Mutating a minibinder against YybR

The target was YybR, a putative helix-turn-helix transcriptional regulator. Its binding site combined a helical surface, strands and a loop rich in proline, with basic side chains set among nonpolar ones.

Target sequence: MTRGDLFDPACPTRRLLDRIGSKWTSMVVKLLAEADPAELRFSELQRRMPGVSQKMLSVTLRALAEDGLVTRRVEGAVPPRVHYGLTELGRSLEVPLAALREWAEAHMAEIDTAAGRVS

Starting binder, 83 residues: MELTIEEFIEENGKYLKELAKQGASKEELKDFIDDIMVYVMDASGFNIKLLRKVVELYKDVDEETYNDKKEMLKEIEEEKAAQ

A model of the two together, with the target as the first chain:
Amino acid sequence: MTRGDLFDPACPTRRLLDRIGSKWTSMVVKLLAEADPAELRFSELQRRMPGVSQKMLSVTLRALAEDGLVTRRVEGAVPPRVHYGLTELGRSLEVPLAALREWAEAHMAEIDTAAGRVS
Amino acid sequence: MELTIEEFIEENGKYLKELAKQGASKEELKDFIDDIMVYVMDASGFNIKLLRKVVELYKDVDEETYNDKKEMLKEIEEEKAAQ
């Protein structure tokens, strides 16, 4: 294992952090973890993710699937139904993501006050 | 041999029209086309000609959605042109 060469531009950890730093990734992993072992259809994910475009969700899911974090299963062809779930590695990623979300929930009011943002 | 992506879109377009005749709701029809879209995006690597064919399926289902998808397609075209 490379010893966390976070400051090396070629570091694989940087690439992963860029990918999972997206709020869409955090939302996807949370929703799939809540449904696990059941899968969710693409449209179900999109409806539960206010503001995500179809393009952005598709890009996010494709990247997560390429990294082995999400499963993608196509049921049928006419009509198709595209289902998503978590791999074992993807389930393990929810642990640190949930912790980060909990931290955010606990501290965002304080952070917003310090930055001069109302309410 | 399996269907080409273009044949896949064509066959699903026929099925979509049959669902509409049978009284499927706008939401059900949009969910159906969304699945076609996500499949084609992945299978074709965001091929513009194929995505445009899928976008056209929204036209008779919901005008607002159709316009939104046309804008999405323009964004994808612009990103590819910038590469």
């Amino acid at each position: 294992m490379t010893r966390g060469d976070l400051f090396d531009p070629a570091c694989p950890t940087r690439r992963l952090l860029d990918r999972i730093g997206s709020k869409w990734t955090s939302m996807v992993v949370k929703l799939l973890a809540e449904a696990d072992p059941a899968e969710l259809r693409f449209s179900e994910l999109q409806r539960r993710m206010p503001g995500v475009s179809q393009k952005m969700l598709s890009v996010t899911l494709r990247a997560l699937a390429e990294d082995g974090l999400v499963t993608r299963r196509v049921e049928g062809a006419v009509p198709p139904r595209v289902h998503y779930g978590l791999t074992e590695l993807g389930r393990s990623l929810e642990v640190p993501l949930a912790a980060l979300r909990e931290w955010a929930e606990a501290h965002m009011a304080e952070i917003d006050t310090a930055a001069g943002r109302v309410s | 041999m399996e269907l080409t992506i273009e044949e896949f879109i064509e066959e699903n377009g026929k099925y979509l029209k049959e669902l509409a005749k049978q009284g499927a709701s706008k939401e059900e029809l949009k969910d159906f086309i969304d699945d076609i879209m996500v499949y084609v995006m992945d299978a074709s690597g965001f091929n513009i000609k194929l995505l445009r064919k899928v976008v056209e399926l929204y036209k008779d289902v919901d005008e607002e959605t159709y316009n939104d998808k046309k804008e999405m397609l323009k964004e994808i075209e612009e990103e590819k042109a910038a590469q």

The binder's second helix lay across the site, from the target's R41 and F42 to its V74 and V82. The first helix met the target's loop at A77 to P80, and the fourth met the target's Q54 and K55. All structures and changes in binding were predicted by computation, and none was confirmed by measurement. Each mutant was made from, and compared with, the best design so far, called the reference.

D42A in the binder was expected to raise affinity for the target. In the second helix, the aspartate had formed salt bridges with the target's R62 and R72. Alanine gave these up but still rested against R72, while the binder's V38 gained contact with the target's Q54. A smaller side chain may have let the helix sit more snugly. This mutant became the reference.

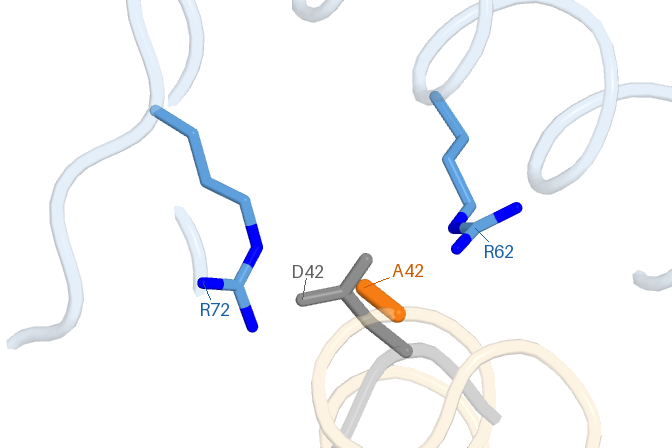
D42A beside the target's R62 and R72, with the old side chain in gray, the new one in orange and target residues in blue. Throughout, dashed lines are the polar contacts of just the one model drawn; the description keeps to bonds found in a majority of the models.

Variant M72E behaved in the predictions as a severely compromised binder. The methionine, in the fourth helix, had lain against the target's K55, whereas glutamate only grazed Q54 and K55. A lysine has a hydrocarbon stem as well as a charged tip, and this position probably served to cover the stem.

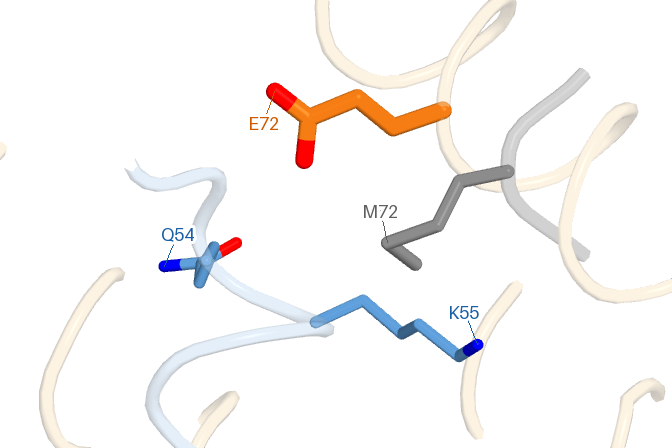
M72E with the target's Q54 and K55.

The A43K variant was predicted to leave the binder less able to bind the target. The alanine, in the second helix, had just brushed the target's R72, and lysine found no lasting contact. Placing a positive charge near that arginine may have been unfavorable.

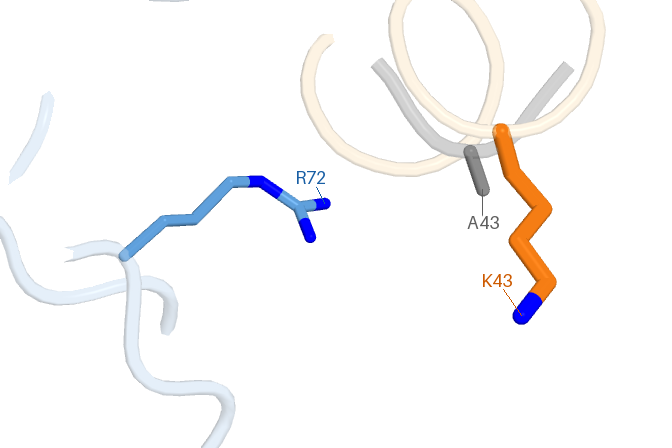
A43K with the target's R72.

The modelled interaction between the target and the E79Q variant suffered greatly. In the fourth helix, a salt bridge to the target's K55 became a hydrogen bond, and the binder's M41 lost contact with the target's K55 and S58. Glutamine is nearly the same shape as glutamate, so the charge was probably what mattered.

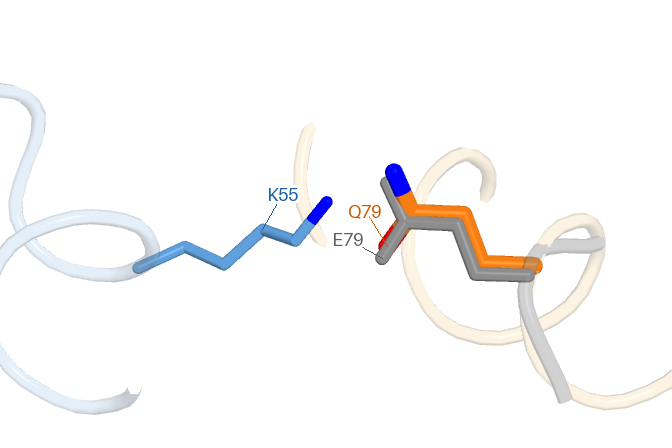
E79Q with the target's K55.

Relative to the reference, E11K made the design a better predicted binder. The glutamate, in the first helix, had no stable contact, while lysine leaned on the target's V78. Its long stem may have offered the valine some nonpolar surface, although the binder's M41 lost touch with the target's K55. E11K was carried forward alongside D42A.

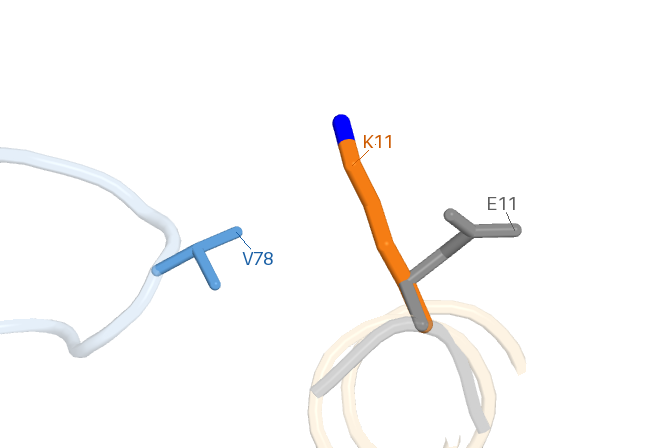
E11K with the target's V78.

The D35S variant seemed, by computation, to bind far less strongly than the reference. This second-helix aspartate had paired with the target's R41 and touched P79, but serine only touched P80. The binder's F8, K11 and N12 also lost contacts with the target's loop. The salt bridge, which a short neutral side chain cannot supply, likely helped hold this end of the interface in place.

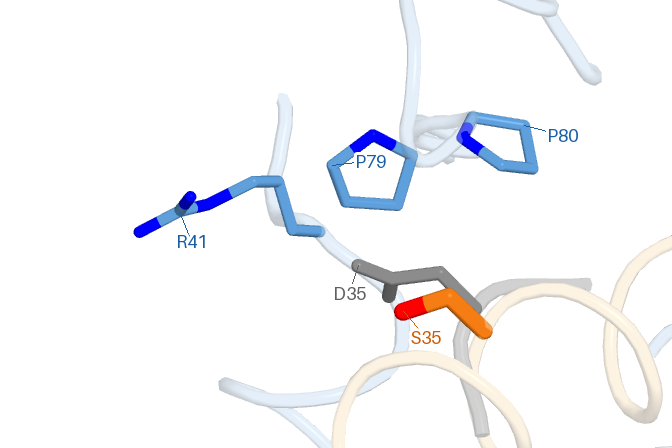
D35S with the target's R41, P79 and P80.

F46Y in the binder was expected to lower affinity sharply. From the loop after the second helix, phenylalanine had nestled against the target's S58, V59 and R62. Tyrosine kept V59 and hydrogen-bonded to S58, but lost R62, and the binder's A42 left the target's R72. Accommodating the hydroxyl may have displaced the ring, at a cost the new bond did not repay.

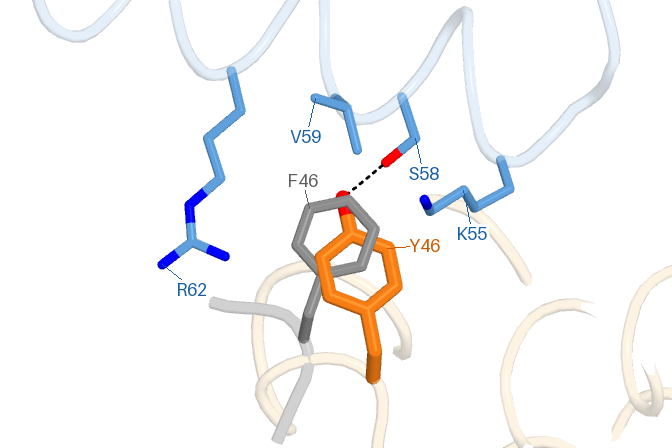
F46Y with the target's K55, S58, V59 and R62.

Variant A42L was modelled as a much weaker binder. Leucine reached the target's R62 as well as R72, which alanine already touched, but the binder's K11, F32 and D35 lost contacts with the target's V78 and P79. Since alanine outperformed both aspartate and leucine, the likeliest reading was that this spot had little room.

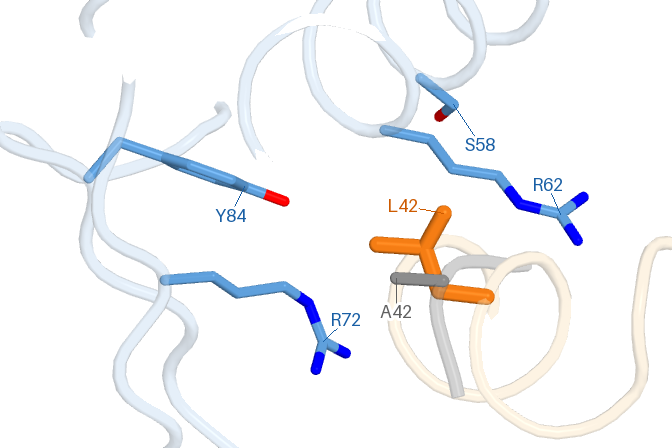
A42L with the target's S58, R62, R72 and Y84.

The N12Y variant was predicted to leave the binder far less able to bind. In the first helix, asparagine had hydrogen-bonded to the backbone of the target's A77 and touched V78. Tyrosine lay against V78 and P80 without that bond, and the binder's F8, K11 and Y39 each lost a contact with the same loop. The ring may have fitted poorly there.

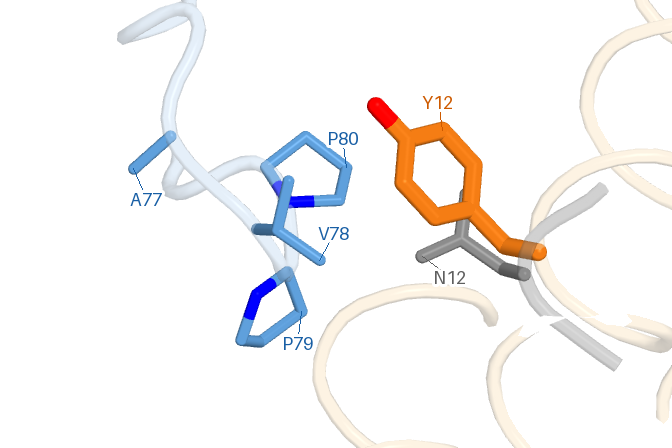
N12Y with the target's A77, V78, P79 and P80.

The computed interaction with the D34M variant suffered badly. The aspartate, in the second helix, had only skimmed the target's Q54, while methionine pressed against both F42 and Q54. Meanwhile the binder's M37 lost Q54, and its F32 and D35 lost the target's V78 and P79. The longer side chain may have gained its contacts by disturbing those of its neighbors.

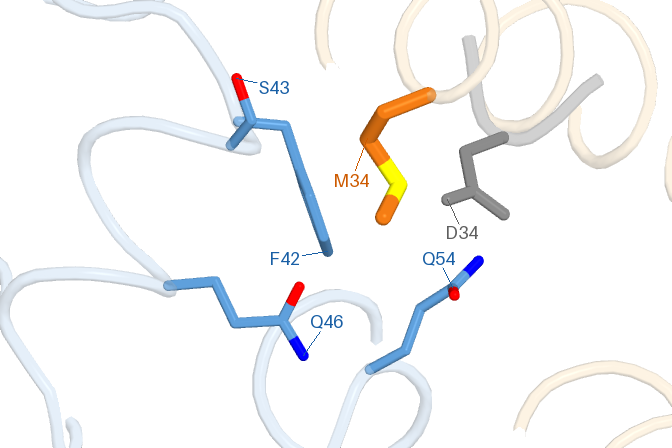
D34M with the target's F42, S43, Q46 and Q54.

Compared with the reference, V38A gave a much poorer predicted binder. From the middle of the second helix, valine had touched the target's F42, Q54 and V82. Alanine reached only F42, and the binder's F46 lost the target's R62. Trimming the valine probably left a gap in the nonpolar center of the interface.

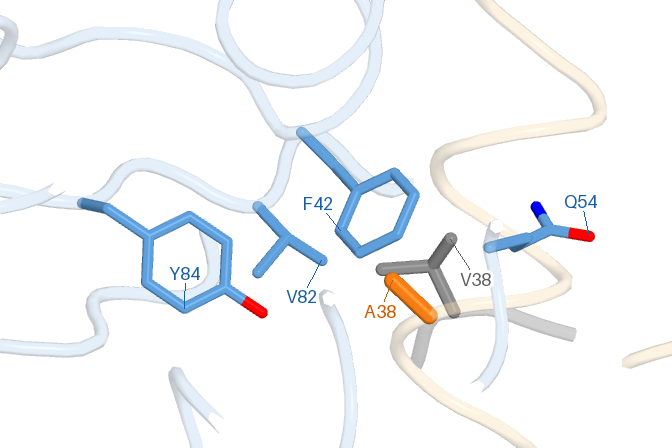
V38A with the target's F42, Q54, V82 and Y84.

In the model, the N12S variant bound far less strongly than the reference. Serine touched the target's P79 in place of V78 and made no bond to the A77 backbone, while the binder's F8 shifted from the target's A77 to V78. With both a larger and a smaller replacement faring badly, asparagine's particular length and polarity appeared to suit this loop.

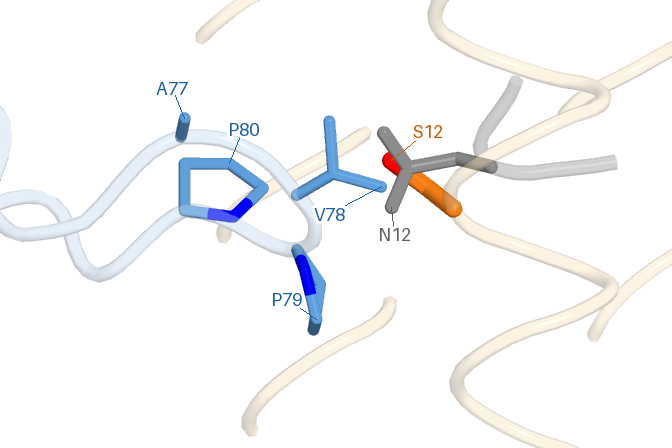
N12S with the target's A77, V78, P79 and P80.

E75R in the binder was expected to reduce affinity greatly. This fourth-helix glutamate had lain along the target's K55 and formed a salt bridge with it, whereas arginine held no steady contact. The reversal presumably turned attraction into repulsion, and a new salt bridge between the binder's D31 and the target's R47 did not compensate.

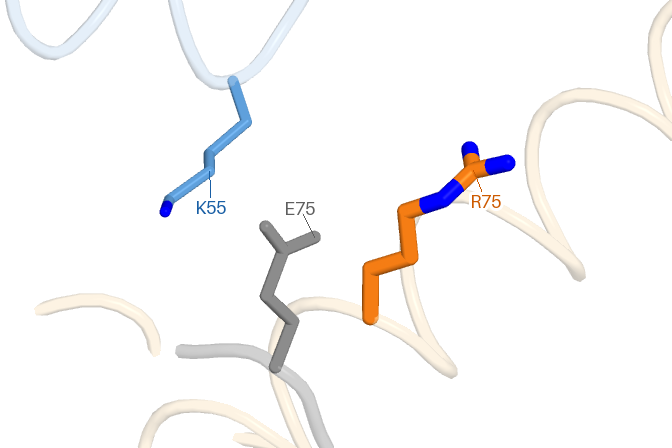
E75R with the target's K55.

Variant F8V behaved in the predictions as an improved binder. The phenylalanine, in the first helix, had rested on the target's A77 and P80, and valine hardly reached P80. The binder's K11 and N12 also lost their hold on the target's V78, and N12 lost its backbone bond to A77. These losses did not explain the improvement. F8V joined D42A and E11K in the reference.

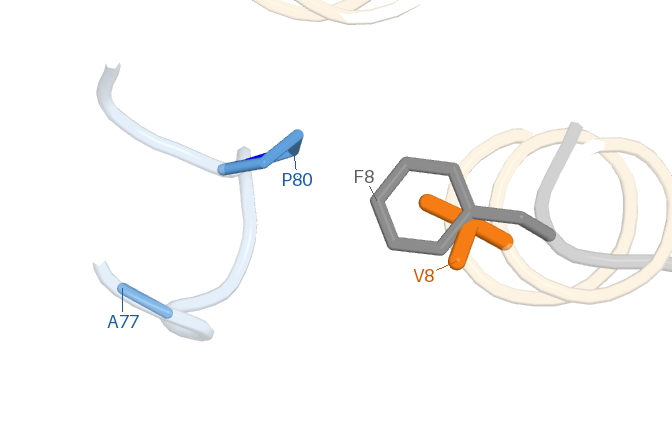
F8V with the target's A77 and P80.

The Y39I variant was computed to leave the binder much less able to bind. In the second helix, tyrosine had spanned the target's V74 and P80. Isoleucine kept P80 but traded V74 for V82, and the binder's F32, D35 and V38 each lost a contact. Although the binder's N12 regained its bond to the target's A77, a branched side chain apparently could not stand in for the long, flat ring.

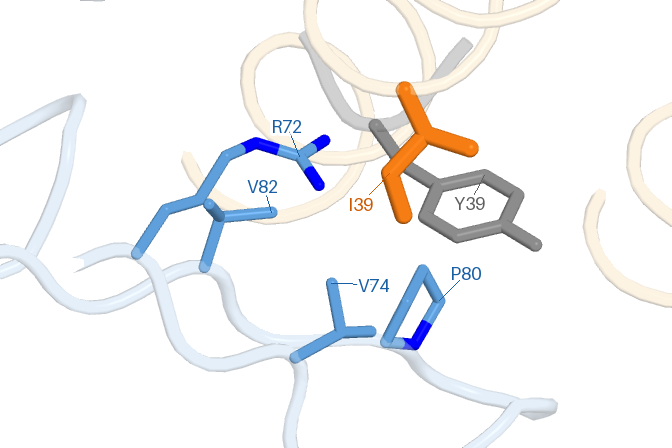
Y39I with the target's R72, V74, P80 and V82.

The predicted interaction between the target and the N12R variant suffered heavily. In this reference the asparagine only grazed the target's V78, P79 and P80, and arginine settled against V78. With no backbone bond left to lose, the contacts did not account for the drop. That bond therefore could not be the whole reason asparagine outperformed tyrosine, serine and arginine.

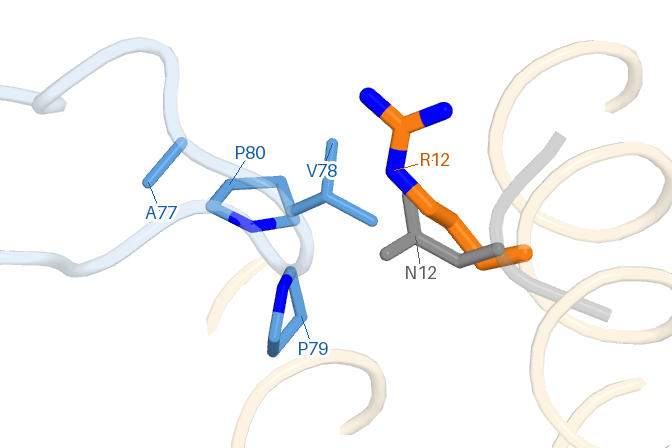
N12R with the target's A77, V78, P79 and P80.

The best design overall carried D42A, E11K and F8V. It was predicted to bind far better than the starting design, and its interface was modelled with confidence.

Final binder: MELTIEEVIEKNGKYLKELAKQGASKEELKDFIDDIMVYVMAASGFNIKLLRKVVELYKDVDEETYNDKKEMLKEIEEEKAAQ

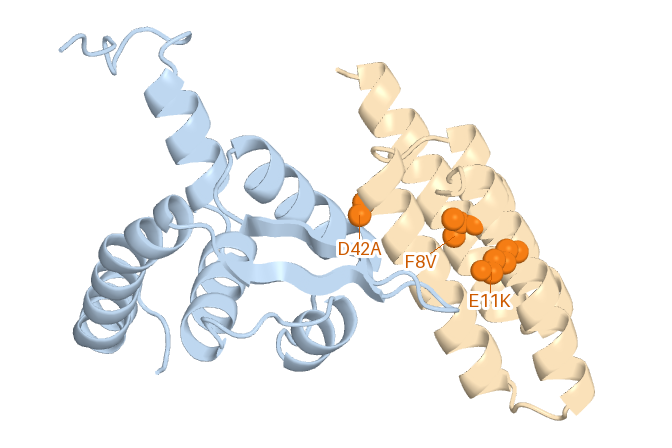
The whole final complex, with the target in pale blue, the binder in pale orange and side chains that differ from the start as orange spheres.

The predictions favored a binder whose second helix fitted the site closely. That meant valine at binder position 38 against the target's F42, Q54 and V82, tyrosine at 39 across the target's V74 and P80, and a small alanine at 42 by the target's R62 and R72. Just beyond the helix, phenylalanine at 46 suited the target's S58, V59 and R62 better than tyrosine did.

Acidic side chains were favored at particular places: the binder's D35 for the target's R41, and the binder's E75 and E79 for the target's K55, with methionine at binder position 72 alongside that lysine. Facing the target's loop, the binder's first helix did best with valine at 8, lysine at 11 and asparagine at 12, for reasons the contacts only partly revealed.

The predictions argued against neutralizing or reversing those acidic residues, placing lysine at binder position 43, shrinking 38, or putting long nonpolar side chains at 34 or 42. A new contact or an opposite charge was not enough to recommend a mutation, and each had to be weighed against what the rest of the interface lost.